Computed interface changes in a minibinder directed at a HAD-IA family hydrolase from Clostridia

The target was a hydrolase of the HAD-IA family from Clostridia, and the sequence used may represent one domain of it. Enzymes of this superfamily typically rely on a catalytic aspartate near the start of the chain.

Target sequence: MKTYDYILFDLDGTITDSKPGIVNCIKYALDRHGIAYTSAILDKMVGPPFRVSMKEFFGLELDQIEELIKDYRSVYSTGGWRACKVYDGVFDMLAALKNAGKRLAVATSKPIKFTSVMVEELGLKPYFDYVAGASSDASKEAKSDVIELALDNLGVKDKSKVLMVGDRLYDIVGAQETGVDCMAVLWGYGDKDEFEKYGADYIVETPADVVDFLLK

The site combined helical and loop surfaces of the target. One part was formed by Gly47, Pro48, Pro49, Phe50, Arg51 and Val52. Another held the aromatic residues Tyr72, Tyr76 and Trp81 with Arg73 and Ser77, and a third comprised Ser109, Lys110, Pro111, Lys113 and Phe114, with Ala138 and Glu141 nearby. The site was therefore partly greasy and largely basic, with an acidic spot at Glu141.

The binder was a 66-residue minibinder that met the target mainly through its first helix, the loop after it, and its second helix.

Starting binder sequence: MRKGEFSEEELYELLMIVYYREEDFVFRYAGDPGSEYYDERDDIFQSLIKKLAKMLKEAKEEEEKQ

The two are predicted to dock like this:
């Protein structure tokens, strides 16, 4: 049975759920234009291009869609981007792994400037030995760059003891490029077809499954 | 379709690619409007969207004339 001592986590879609902040900003834009919506429609608008969803669900023309995007971005940039929550079961997972002596880090392509704010505000800081995010000038923003940064700062000598945990193809490819194994999680934004296509080493459904796998 | 030009279908796909990439950029960098990097990248995305949308509209109009 292969064992892992160093567990790296993506942030958005793995630890943090950005959907509430995005939905609130969409509501703001739609309300300003007097456009009626349902919760079901709003949920479907997270993921696909906003402009496509506006046309599909509301029949809007391009010029009106661009005004809605402007309204969305005005509130997203001022606060919406940090109005997120931690996925159910993730705090329990992080606590269990840390109590078992695992070394934990964040490895995200989100700029460190914003990552630090989110990690601090959500109470995540105590669980992580290191937080790796993209550089402000984007010179080191690839998933492989932030994985290597985390490995360096954790003092990793044996990459076979490292597991990258993420929810998208970028996590899988970044892990492959750096020579570490990848566990893809189904509770975020990606799906099983994507994970199998890109060759994730493991696929799990819940944060509890991650604990079961790592602490068996 | 004229040689060397994008078809209507190609323009549509290019516009979708730019839409996805622009929204990912906004998602990752939302806290930093006004920085040099953000403003330069945003200007490029908005220019691409405007140009591709215009080209797509023109391609649709030209096809209707034929």
């Amino acid at each position: 049975m292969k064992t892992y001592d160093y567990i790296l986590f993506d942030l958005d879609g793995t630890i943090t759920d950005s959907k509430p902040g995005i939905v609130n900003c969409i509501k703001y834009a739609l309300d300003r234009h007097g456009i009626a919506y349902t919760s079901a429609i709003l949920d479907k608008m997270v993921g696909p291009p906003f402009r496509v969803s506006m046309k599909e669900f509301f029949g809007l023309e391009l010029d009106q869609i661009e005004e809605l995007i402007k309204d969305y971005r005005s509130v997203y940039s001022t606060g919406g981007w940090r109005a997120c929550k931690v996925y159910d079961g993730v705090f329990d997972m992080l606590a269990a792994l840390k109590n078992a002596g695992k070394r934990l880090a964040v490895a995200t392509s989100k700029p460190i400037k914003f990552t630090s704010v989110m990690v601090e505000e959500l109470g995540l800081k105590p669980y992580f030995d290191y937080v790796a995010g993209a550089s402000s000038d984007a010179s080191k923003e690839a998933k492989s760059d932030v994985i290597e940064l985390a490995l360096d700062n954790l003092g990793v000598k044996d990459k076979s003891k490292v597991l990258m945990v993420g929810d998208r193809l970028y996590d899988i490819v970044g892990a492959q490029e750096t020579g570490v194994d990848c566990m893809a999680v189904l509770w975020g934004y990606g799906d099983k077809d994507e994970f199998e296509k890109y060759g994730a080493d493991y696929i799990v459904e819940t944060p509890a499954d991650v604990v079961d796998f790592l602490l068996k | 379709m004229r040689k060397g030009e994008f078809s209507e279908e190609e323009l549509y796909e290019l516009l979708m690619i730019v839409y996805y990439r622009e929204e990912d950029f906004v998602f990752r960098y939302a806290g930093d409007p006004g920085s040099e990097y953000y403003d330069e990248r945003d200007d490029i995305f908005q220019s691409l969207i405007k140009k591709l949308a215009k080209m797509l509209k023109e391609a649709k109009e030209e096809e209707e004339k034929q």

In the starting model, the binder's Tyr19 and Tyr20 lay against the proline-containing loop, Glu22 paired with the target's Arg51 and Arg73, and Asp32 paired with Lys113. All structures and binding outcomes described here are inferences from computation, not laboratory observations. Each trial was compared with the current lead, meaning the best design up to that point.

Trial 1. Two mutations in the binder's first helix were combined: Tyr20 to Lys and Arg28 to Lys. The pair was predicted to be harmless, ranking about level with the starting design, which remained the current lead. Tyr20 had rested on the target's Pro48 and Pro49; Lys20 instead hydrogen-bonded through its side chain to the backbone of Gly47. Lys28 kept the salt bridge that Arg28 had made with Glu141 and added packing on Ser109. Retention of the positive charge at position 28 probably helps explain the small effect.

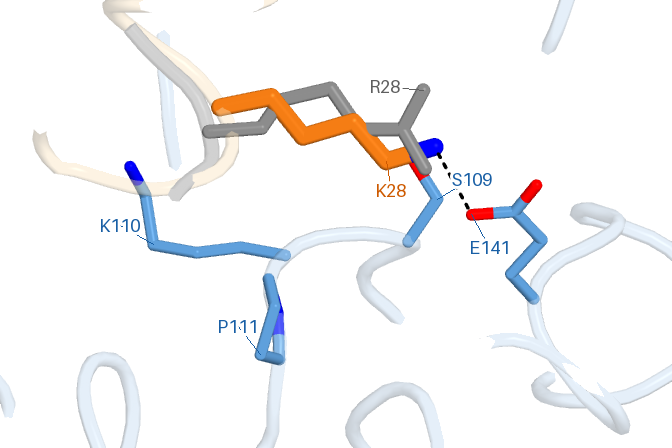
Arg28 to Lys, with the old side chain in gray, the new one in orange and the target's Ser109, Lys110, Pro111 and Glu141 in blue. Each close-up shows one of several predicted models, with close polar atoms joined by dashes; the text goes by what most predictions agree on, which may be fewer bonds.

Trial 2. Phe27 to His and Arg28 to Gln, in the first helix, were joined by Tyr38 to Phe in the second. Together they were predicted to improve binding, and all three were carried into the current lead. Phe27 had packed on the target's Asp12, Ser18 and Ile22. His27 packed on Ile22, Tyr72 and Tyr76, hydrogen-bonded to Tyr72, and used its backbone to reach Lys110. Gln28 gave up the salt bridge with Glu141 but bonded through its side chain to the backbone of Ser109, while Phe38 lost the hydrogen bond Tyr38 had made to Arg73. A side chain both aromatic and polar plausibly suited the tyrosines near position 27, though the three contributions were not separated.

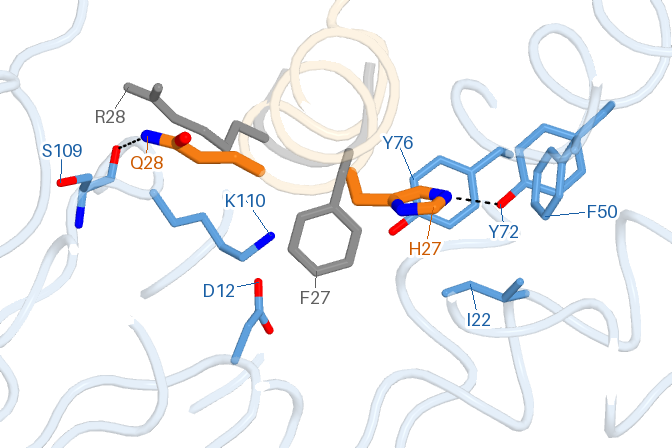
Phe27 to His and Arg28 to Gln, with the target's Asp12, Ile22, Phe50, Tyr72, Tyr76, Ser109 and Lys110.

Trial 3. The only mutation was Val26 to Phe, in the first helix. It was predicted to bind better than the current lead and replaced it. Val26 had touched only the target's Arg73, whereas Phe26 packed on Tyr72, Arg73 and Tyr76. The larger, aromatic side chain probably made fuller use of this tyrosine-rich surface. Elsewhere, the binder's Gln46 gained a hydrogen bond to Arg51.

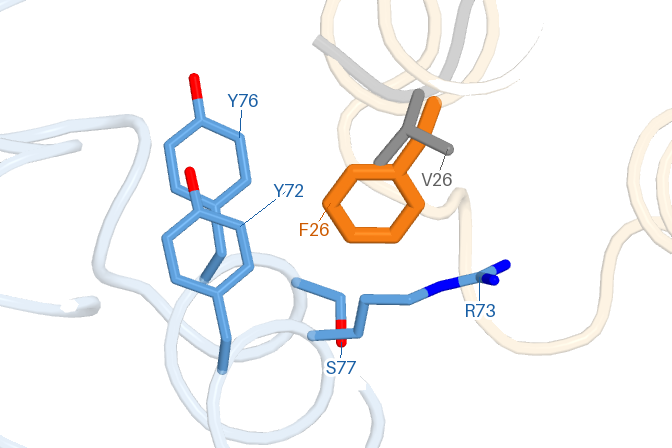
Val26 to Phe, with the target's Tyr72, Arg73, Tyr76 and Ser77.

Trial 4. Glu23 to Gln, in the first helix, was paired with Ala53 to Tyr, in the second. Binding was again predicted to improve, and both mutations entered the current lead. Gln23 kept the packing of Glu23 on the target's Pro49 and Phe50, and its side chain bonded to the backbone of Pro48 as well as that of Phe50. Ala53 had made no steady contact; Tyr53 packed on Leu62. Either gain might have contributed, and the trial could not apportion the benefit.

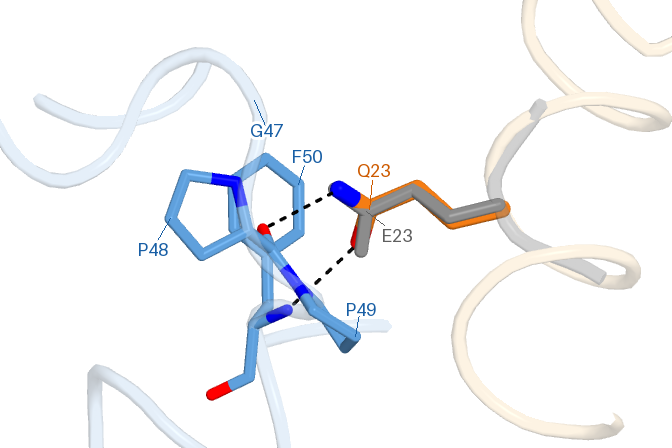
Glu23 to Gln, with the target's Gly47, Pro48, Pro49 and Phe50.

Trial 5. Neighboring first-helix residues were altered by Tyr19 to Gln and Tyr20 to Trp. The combination was predicted to be neutral, so the current lead stood. Gln19 retained packing on the target's Pro49 and Arg51 but lost Val52. Trp20 kept Pro48 and Pro49 and added Gly47. The broader aromatic surface at position 20 may have offset the smaller side chain at 19.

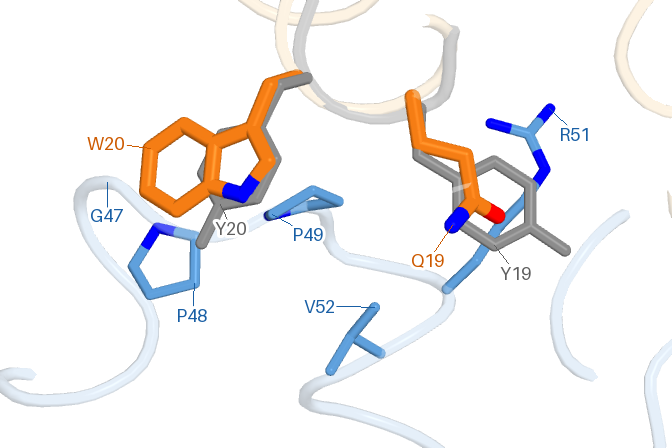
Tyr19 to Gln and Tyr20 to Trp, with the target's Gly47, Pro48, Pro49, Arg51 and Val52.

Trial 6. Glu22 to Asp, in the first helix, was tested with Gly31 to Pro and Pro33 to Val in the following loop. The set was predicted to make no real difference, and none of it was adopted. Asp22 preserved the salt bridges with the target's Arg51 and Arg73. Pro31 packed on Trp81 and Phe114, where Gly31 had made only slight contact with Ser77, and Val33 stayed against Ser77. The binder's Ala30 shifted from Trp81 and Phe114 to Tyr76 and Ser77, so contacts appeared to be exchanged more than added.

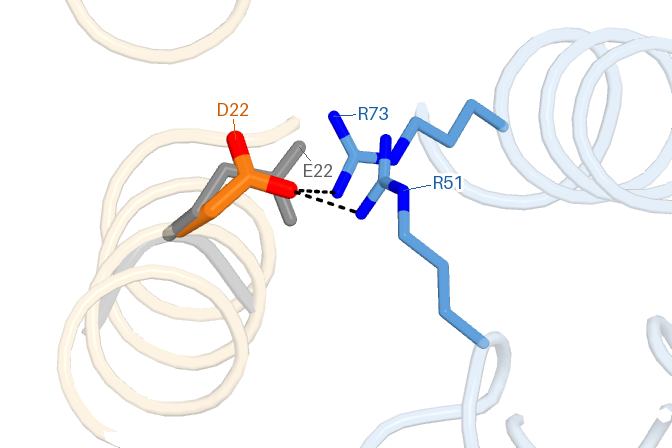
Glu22 to Asp, with the target's Arg51 and Arg73.

Trial 7. Glu22 to Asp was combined with Asp32 to Leu, in the loop. The double mutant was predicted to bind worse, and the current lead was kept. Asp22 again held both arginines. Leu32 still packed on the target's Phe114 but could not maintain the salt bridge of Asp32 with Lys113. Loss of a negative charge beside a lysine is a likely cause, although contact between the binder's Pro33 and Ser77 also disappeared.

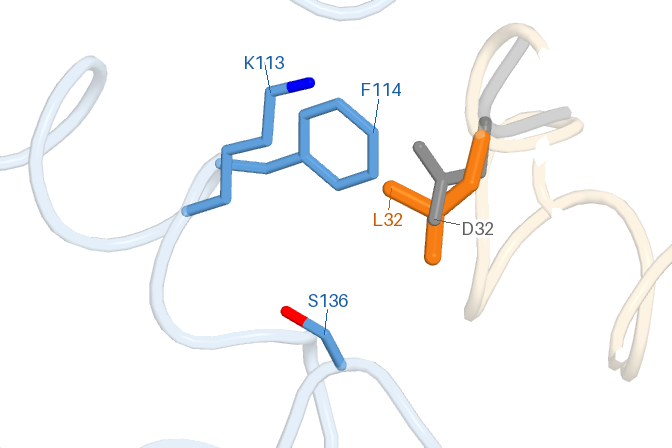
Asp32 to Leu, with the target's Lys113, Phe114 and Ser136.

Trial 8. This trial introduced Gln23 to Glu in the first helix and Gly31 to Lys in the loop. Together they were predicted to impair binding severely, and neither was retained. Glu23 still packed on the target's Pro49 and Phe50 but lost the hydrogen bond to the backbone of Pro48. Lys31 packed on Trp81 and Phe114, yet brought its positive charge close to Lys110. Repulsion between these like charges may have contributed; the pair alone could not show which mutation mattered more.

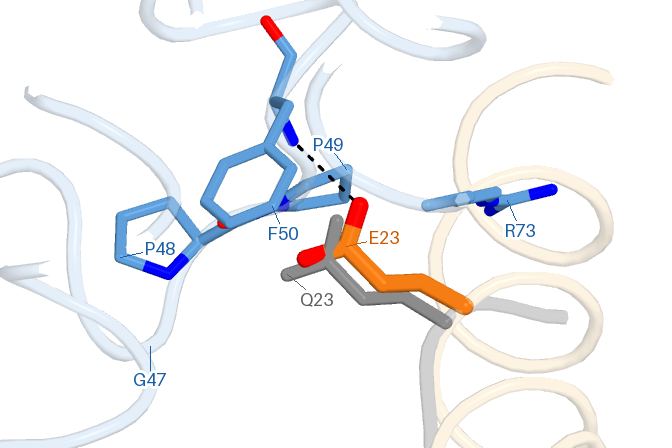
Gln23 to Glu, with the target's Gly47, Pro48, Pro49, Phe50 and Arg73.

Trial 9. Glu22 to Asp was tested alone. It was predicted to be harmless, with no meaningful change in rank and no change of lead. The shorter acid still paired with the target's Arg51 and Arg73, suggesting that negative charge mattered more here than side-chain length. Small packing losses, Tyr19 on Val52 and Phe26 on Tyr72, were apparently tolerated. The result also pointed to Asp32 to Leu as the likelier source of the loss in trial 7.

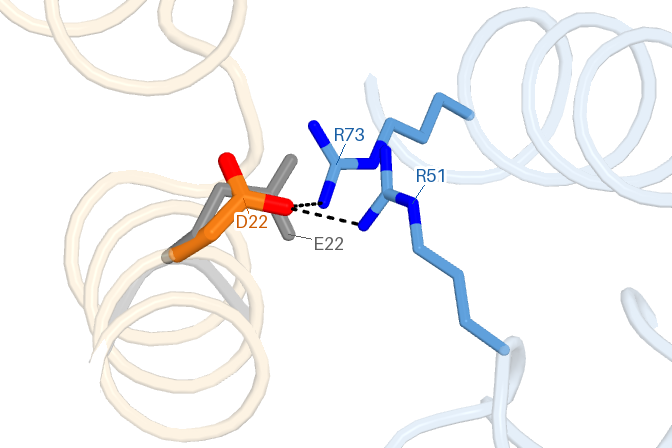
Glu22 to Asp, with the target's Arg51 and Arg73.

Trial 10. Tyr19 to Arg, in the first helix, accompanied Gly31 to Asn, in the loop. The pair was predicted to be strongly harmful, and the current lead was unchanged. Arg19 kept packing on the target's Pro49 and Arg51 but lost Val52, while Asn31 gained packing on Trp81 and Phe114. Placing a positive charge against Arg51 was probably unfavorable, but the effect of Asn31 was not isolated.

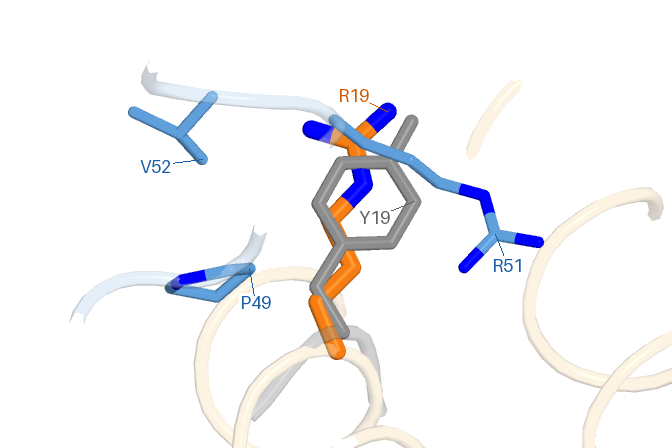
Tyr19 to Arg, with the target's Pro49, Arg51 and Val52.

Trial 11. Glu22 to Asp and Tyr29 to Asn, in the first helix, were combined with Gly31 to Pro in the loop. This triple mutant was predicted to bind worse and was not carried forward. Asp22 kept its salt bridges and Pro31 packed on the target's Trp81 and Phe114, much as in trial 6. Asn29, however, lost the hydrogen bond to Glu141 and kept only marginal contact with Pro111. The smaller, non-aromatic side chain at position 29 is therefore the likeliest cause, though it was not tested alone.

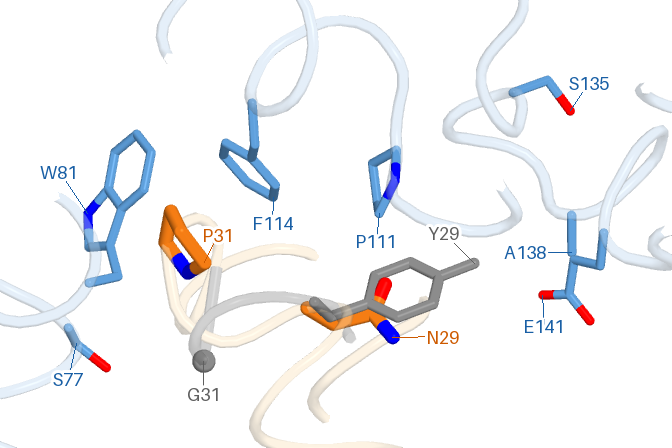
Tyr29 to Asn and Gly31 to Pro, with the target's Ser77, Trp81, Pro111, Phe114, Ser135, Ala138 and Glu141.

Trial 12. Three mutations were made: Gln23 to Ser in the first helix, Asp32 to Glu in the loop, and Asp42 to Glu in the second helix. As a group they were predicted to be harmful, leaving the current lead in place. Glu32 and Glu42 preserved the salt bridges with the target's Lys113 and Arg73. Ser23 lost the hydrogen bonds to the backbone of Pro48 and Phe50 and packed only on Pro49. Its small size may have been the main handicap, but the three effects remained entangled.

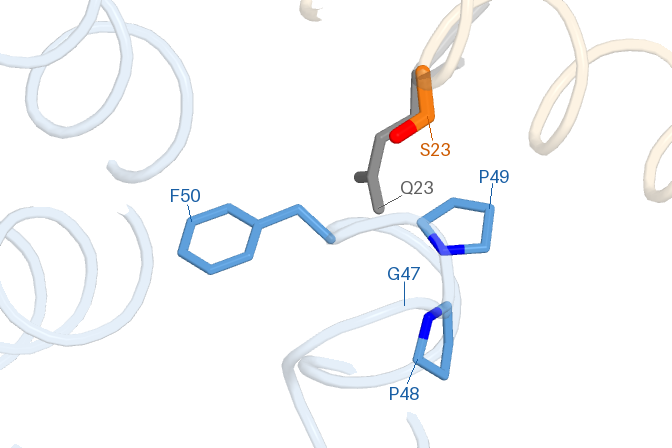
Gln23 to Ser, with the target's Gly47, Pro48, Pro49 and Phe50.

Trial 13. Gly4 to Thr was made near the start of the binder. It was predicted to be neutral, and the current lead was retained. Neither Gly4 nor Thr4 had a steady contact with the target, which is consistent with the absence of any clear effect.

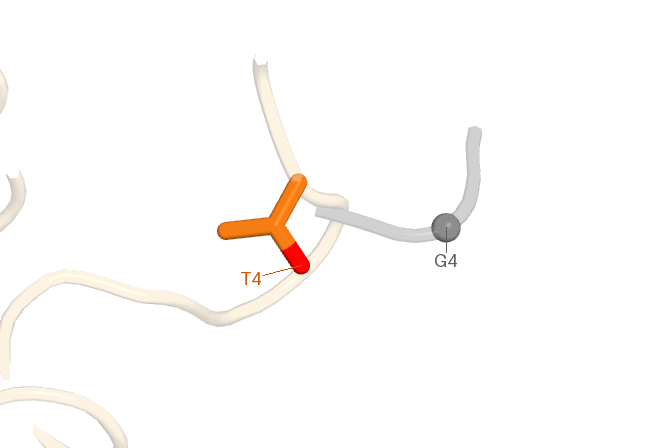
Gly4 to Thr, with the old binder laid onto the new pose and no target residue close enough to be drawn.

Trial 14. Gly31 to Lys, in the loop, was tested alone. It was predicted to impair binding severely and was not adopted. As in trial 8, Lys31 packed on the target's Trp81 and Phe114 while its charge sat near that of Lys110, and the binder's Ala30 lost its packing on Trp81 and Phe114. Charge repulsion is a reasonable explanation. This mutation alone was enough for a large predicted loss, so trial 8 gave no clear verdict on Glu23.

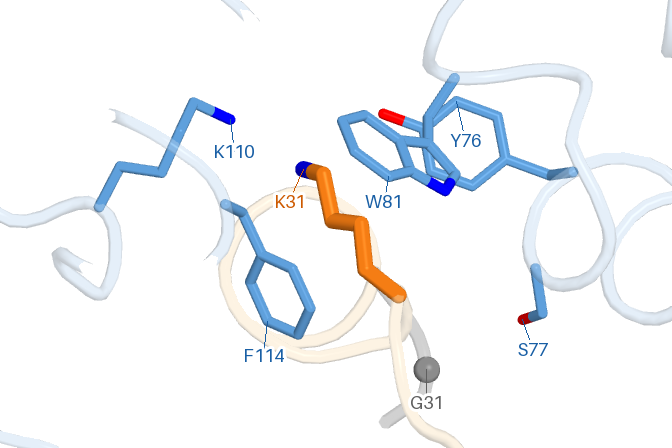
Gly31 to Lys, with the old binder laid onto the new pose and the target's Tyr76, Ser77, Trp81, Lys110 and Phe114.

Trial 15. Glu5 to Pro changed another residue near the start of the binder. The predicted effect on binding was negligible, and the current lead stayed as it was. Position 5 had no steady target contact before or after the mutation, so the interface offered little reason to expect a shift.

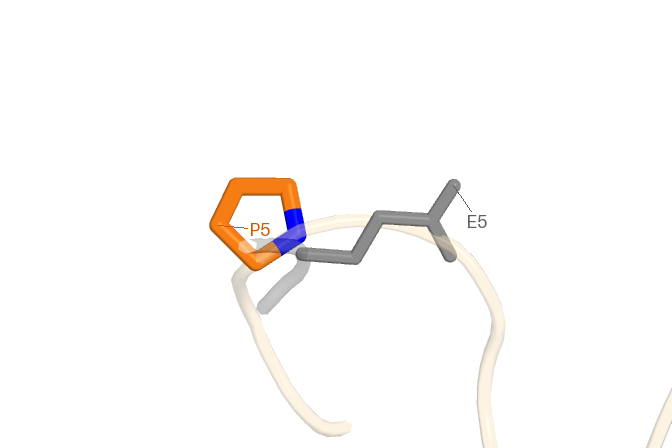
Glu5 to Pro, with no target residue close enough to be drawn.

Trial 16. Gly31 to Pro and Pro33 to Val, both in the loop, were tested without a change at position 22. The pair was predicted to be harmless, with the current lead again retained. Pro31 gained packing on the target's Trp81 and Phe114, and Val33 remained on Ser77. Ala30 again moved from Trp81 and Phe114 to Tyr76 and Ser77. Unlike Lys31, Pro31 brought no positive charge toward Lys110, which may be why it was tolerated.

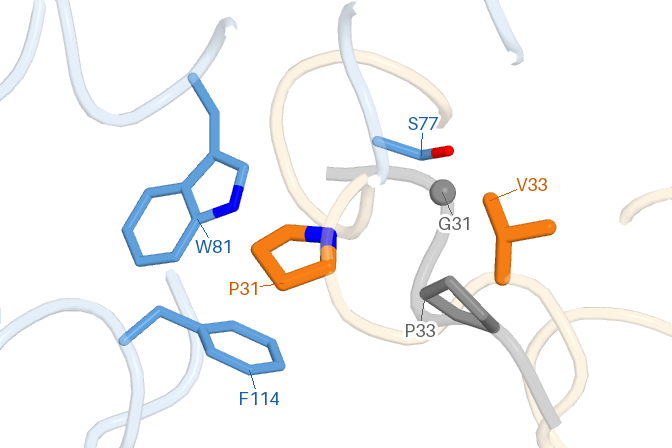
Gly31 to Pro and Pro33 to Val, with the old binder laid onto the new pose and the target's Ser77, Trp81 and Phe114.

Trial 17. Tyr19 to Arg and Tyr29 to Leu were combined in the first helix. The double mutant was predicted to bind much worse, and neither mutation was kept. Tyr19 had packed on the target's Pro49, Arg51 and Val52, and Tyr29 had packed on Pro111 and hydrogen-bonded to Glu141. The model could not place the replacements reliably, so their new contacts cannot explain the result. Leucine does, however, lack the polar group needed for a side-chain hydrogen bond to Glu141.

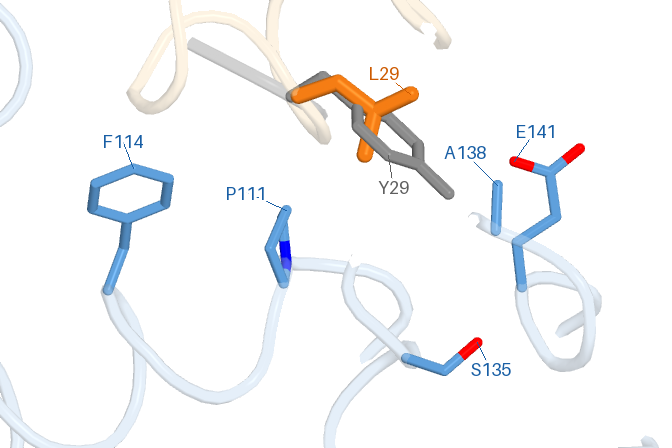
Tyr29 to Leu, with the target's Pro111, Phe114, Ser135, Ala138 and Glu141.

Trial 18. Met16 to Phe and Phe26 to Gln were introduced in the first helix. Together they were predicted to be strongly harmful, and the current lead was left intact. Phe16 kept packing on the target's Val52 and added Pro49. Gln26 hydrogen-bonded to Arg73 and packed on it, but lost Tyr72 and Tyr76. Loss of the aromatic side chain probably weighed most, in keeping with trial 3, although Met16 to Phe was not tested separately.

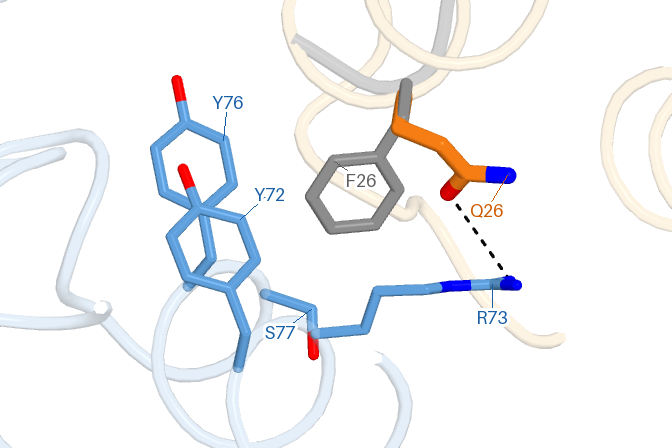
Phe26 to Gln, with the target's Tyr72, Arg73, Tyr76 and Ser77.

The overall best design was the lead established in trial 4. It carried Glu23 to Gln, Val26 to Phe, Phe27 to His, Arg28 to Gln, Tyr38 to Phe and Ala53 to Tyr, and was predicted to bind far better than the starting design.

Final binder sequence: MRKGEFSEEELYELLMIVYYREQDFFHQYAGDPGSEYFDERDDIFQSLIKKLYKMLKEAKEEEEKQ

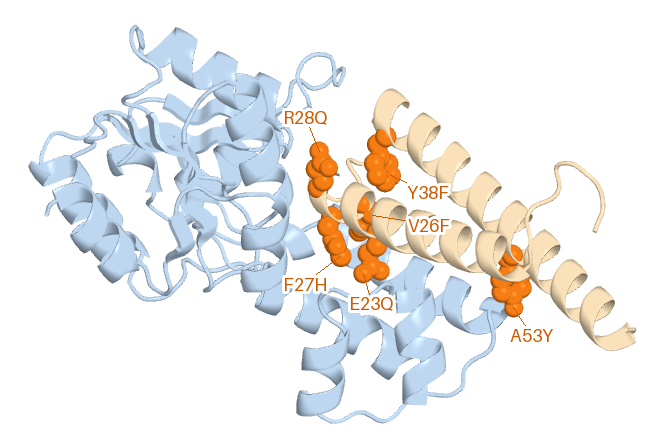
The whole final complex, with the target in pale blue, the binder in pale orange and the side chains that differ from the start as orange spheres.

The predictions favored a binder that matched both the greasy and the charged parts of this target. The clearest single-mutation gain was at position 26, where an aromatic side chain suited Tyr72, Arg73 and Tyr76. Position 22 called for an acid facing Arg51 and Arg73, and either glutamate or aspartate served. At position 32, aspartate facing Lys113 was favored over leucine; glutamate kept the salt bridge but was tested only within a harmful group.

Position 23 appeared to favor glutamine, which could pack on Pro49 and Phe50 while bonding to the loop backbone, though its benefit was never isolated. The same caution applies to His27 and Gln28, which arrived together, and to Tyr53. Tyrosine at position 29 seemed valuable for reaching Pro111 and Glu141, since both groups that replaced it were predicted to bind worse.

The clearest thing to avoid was lysine at position 31, near Lys110; proline there was tolerated alongside Pro33 to Val. Arginine at position 19, near Arg51, also looked unwise, but appeared only in combinations. Positions 4 and 5 lay away from the interface, and the changes tried there had little predicted effect. Finally, added packing was not a reliable guide by itself: Lys31 gained contacts with Trp81 and Phe114, yet was predicted to weaken binding greatly.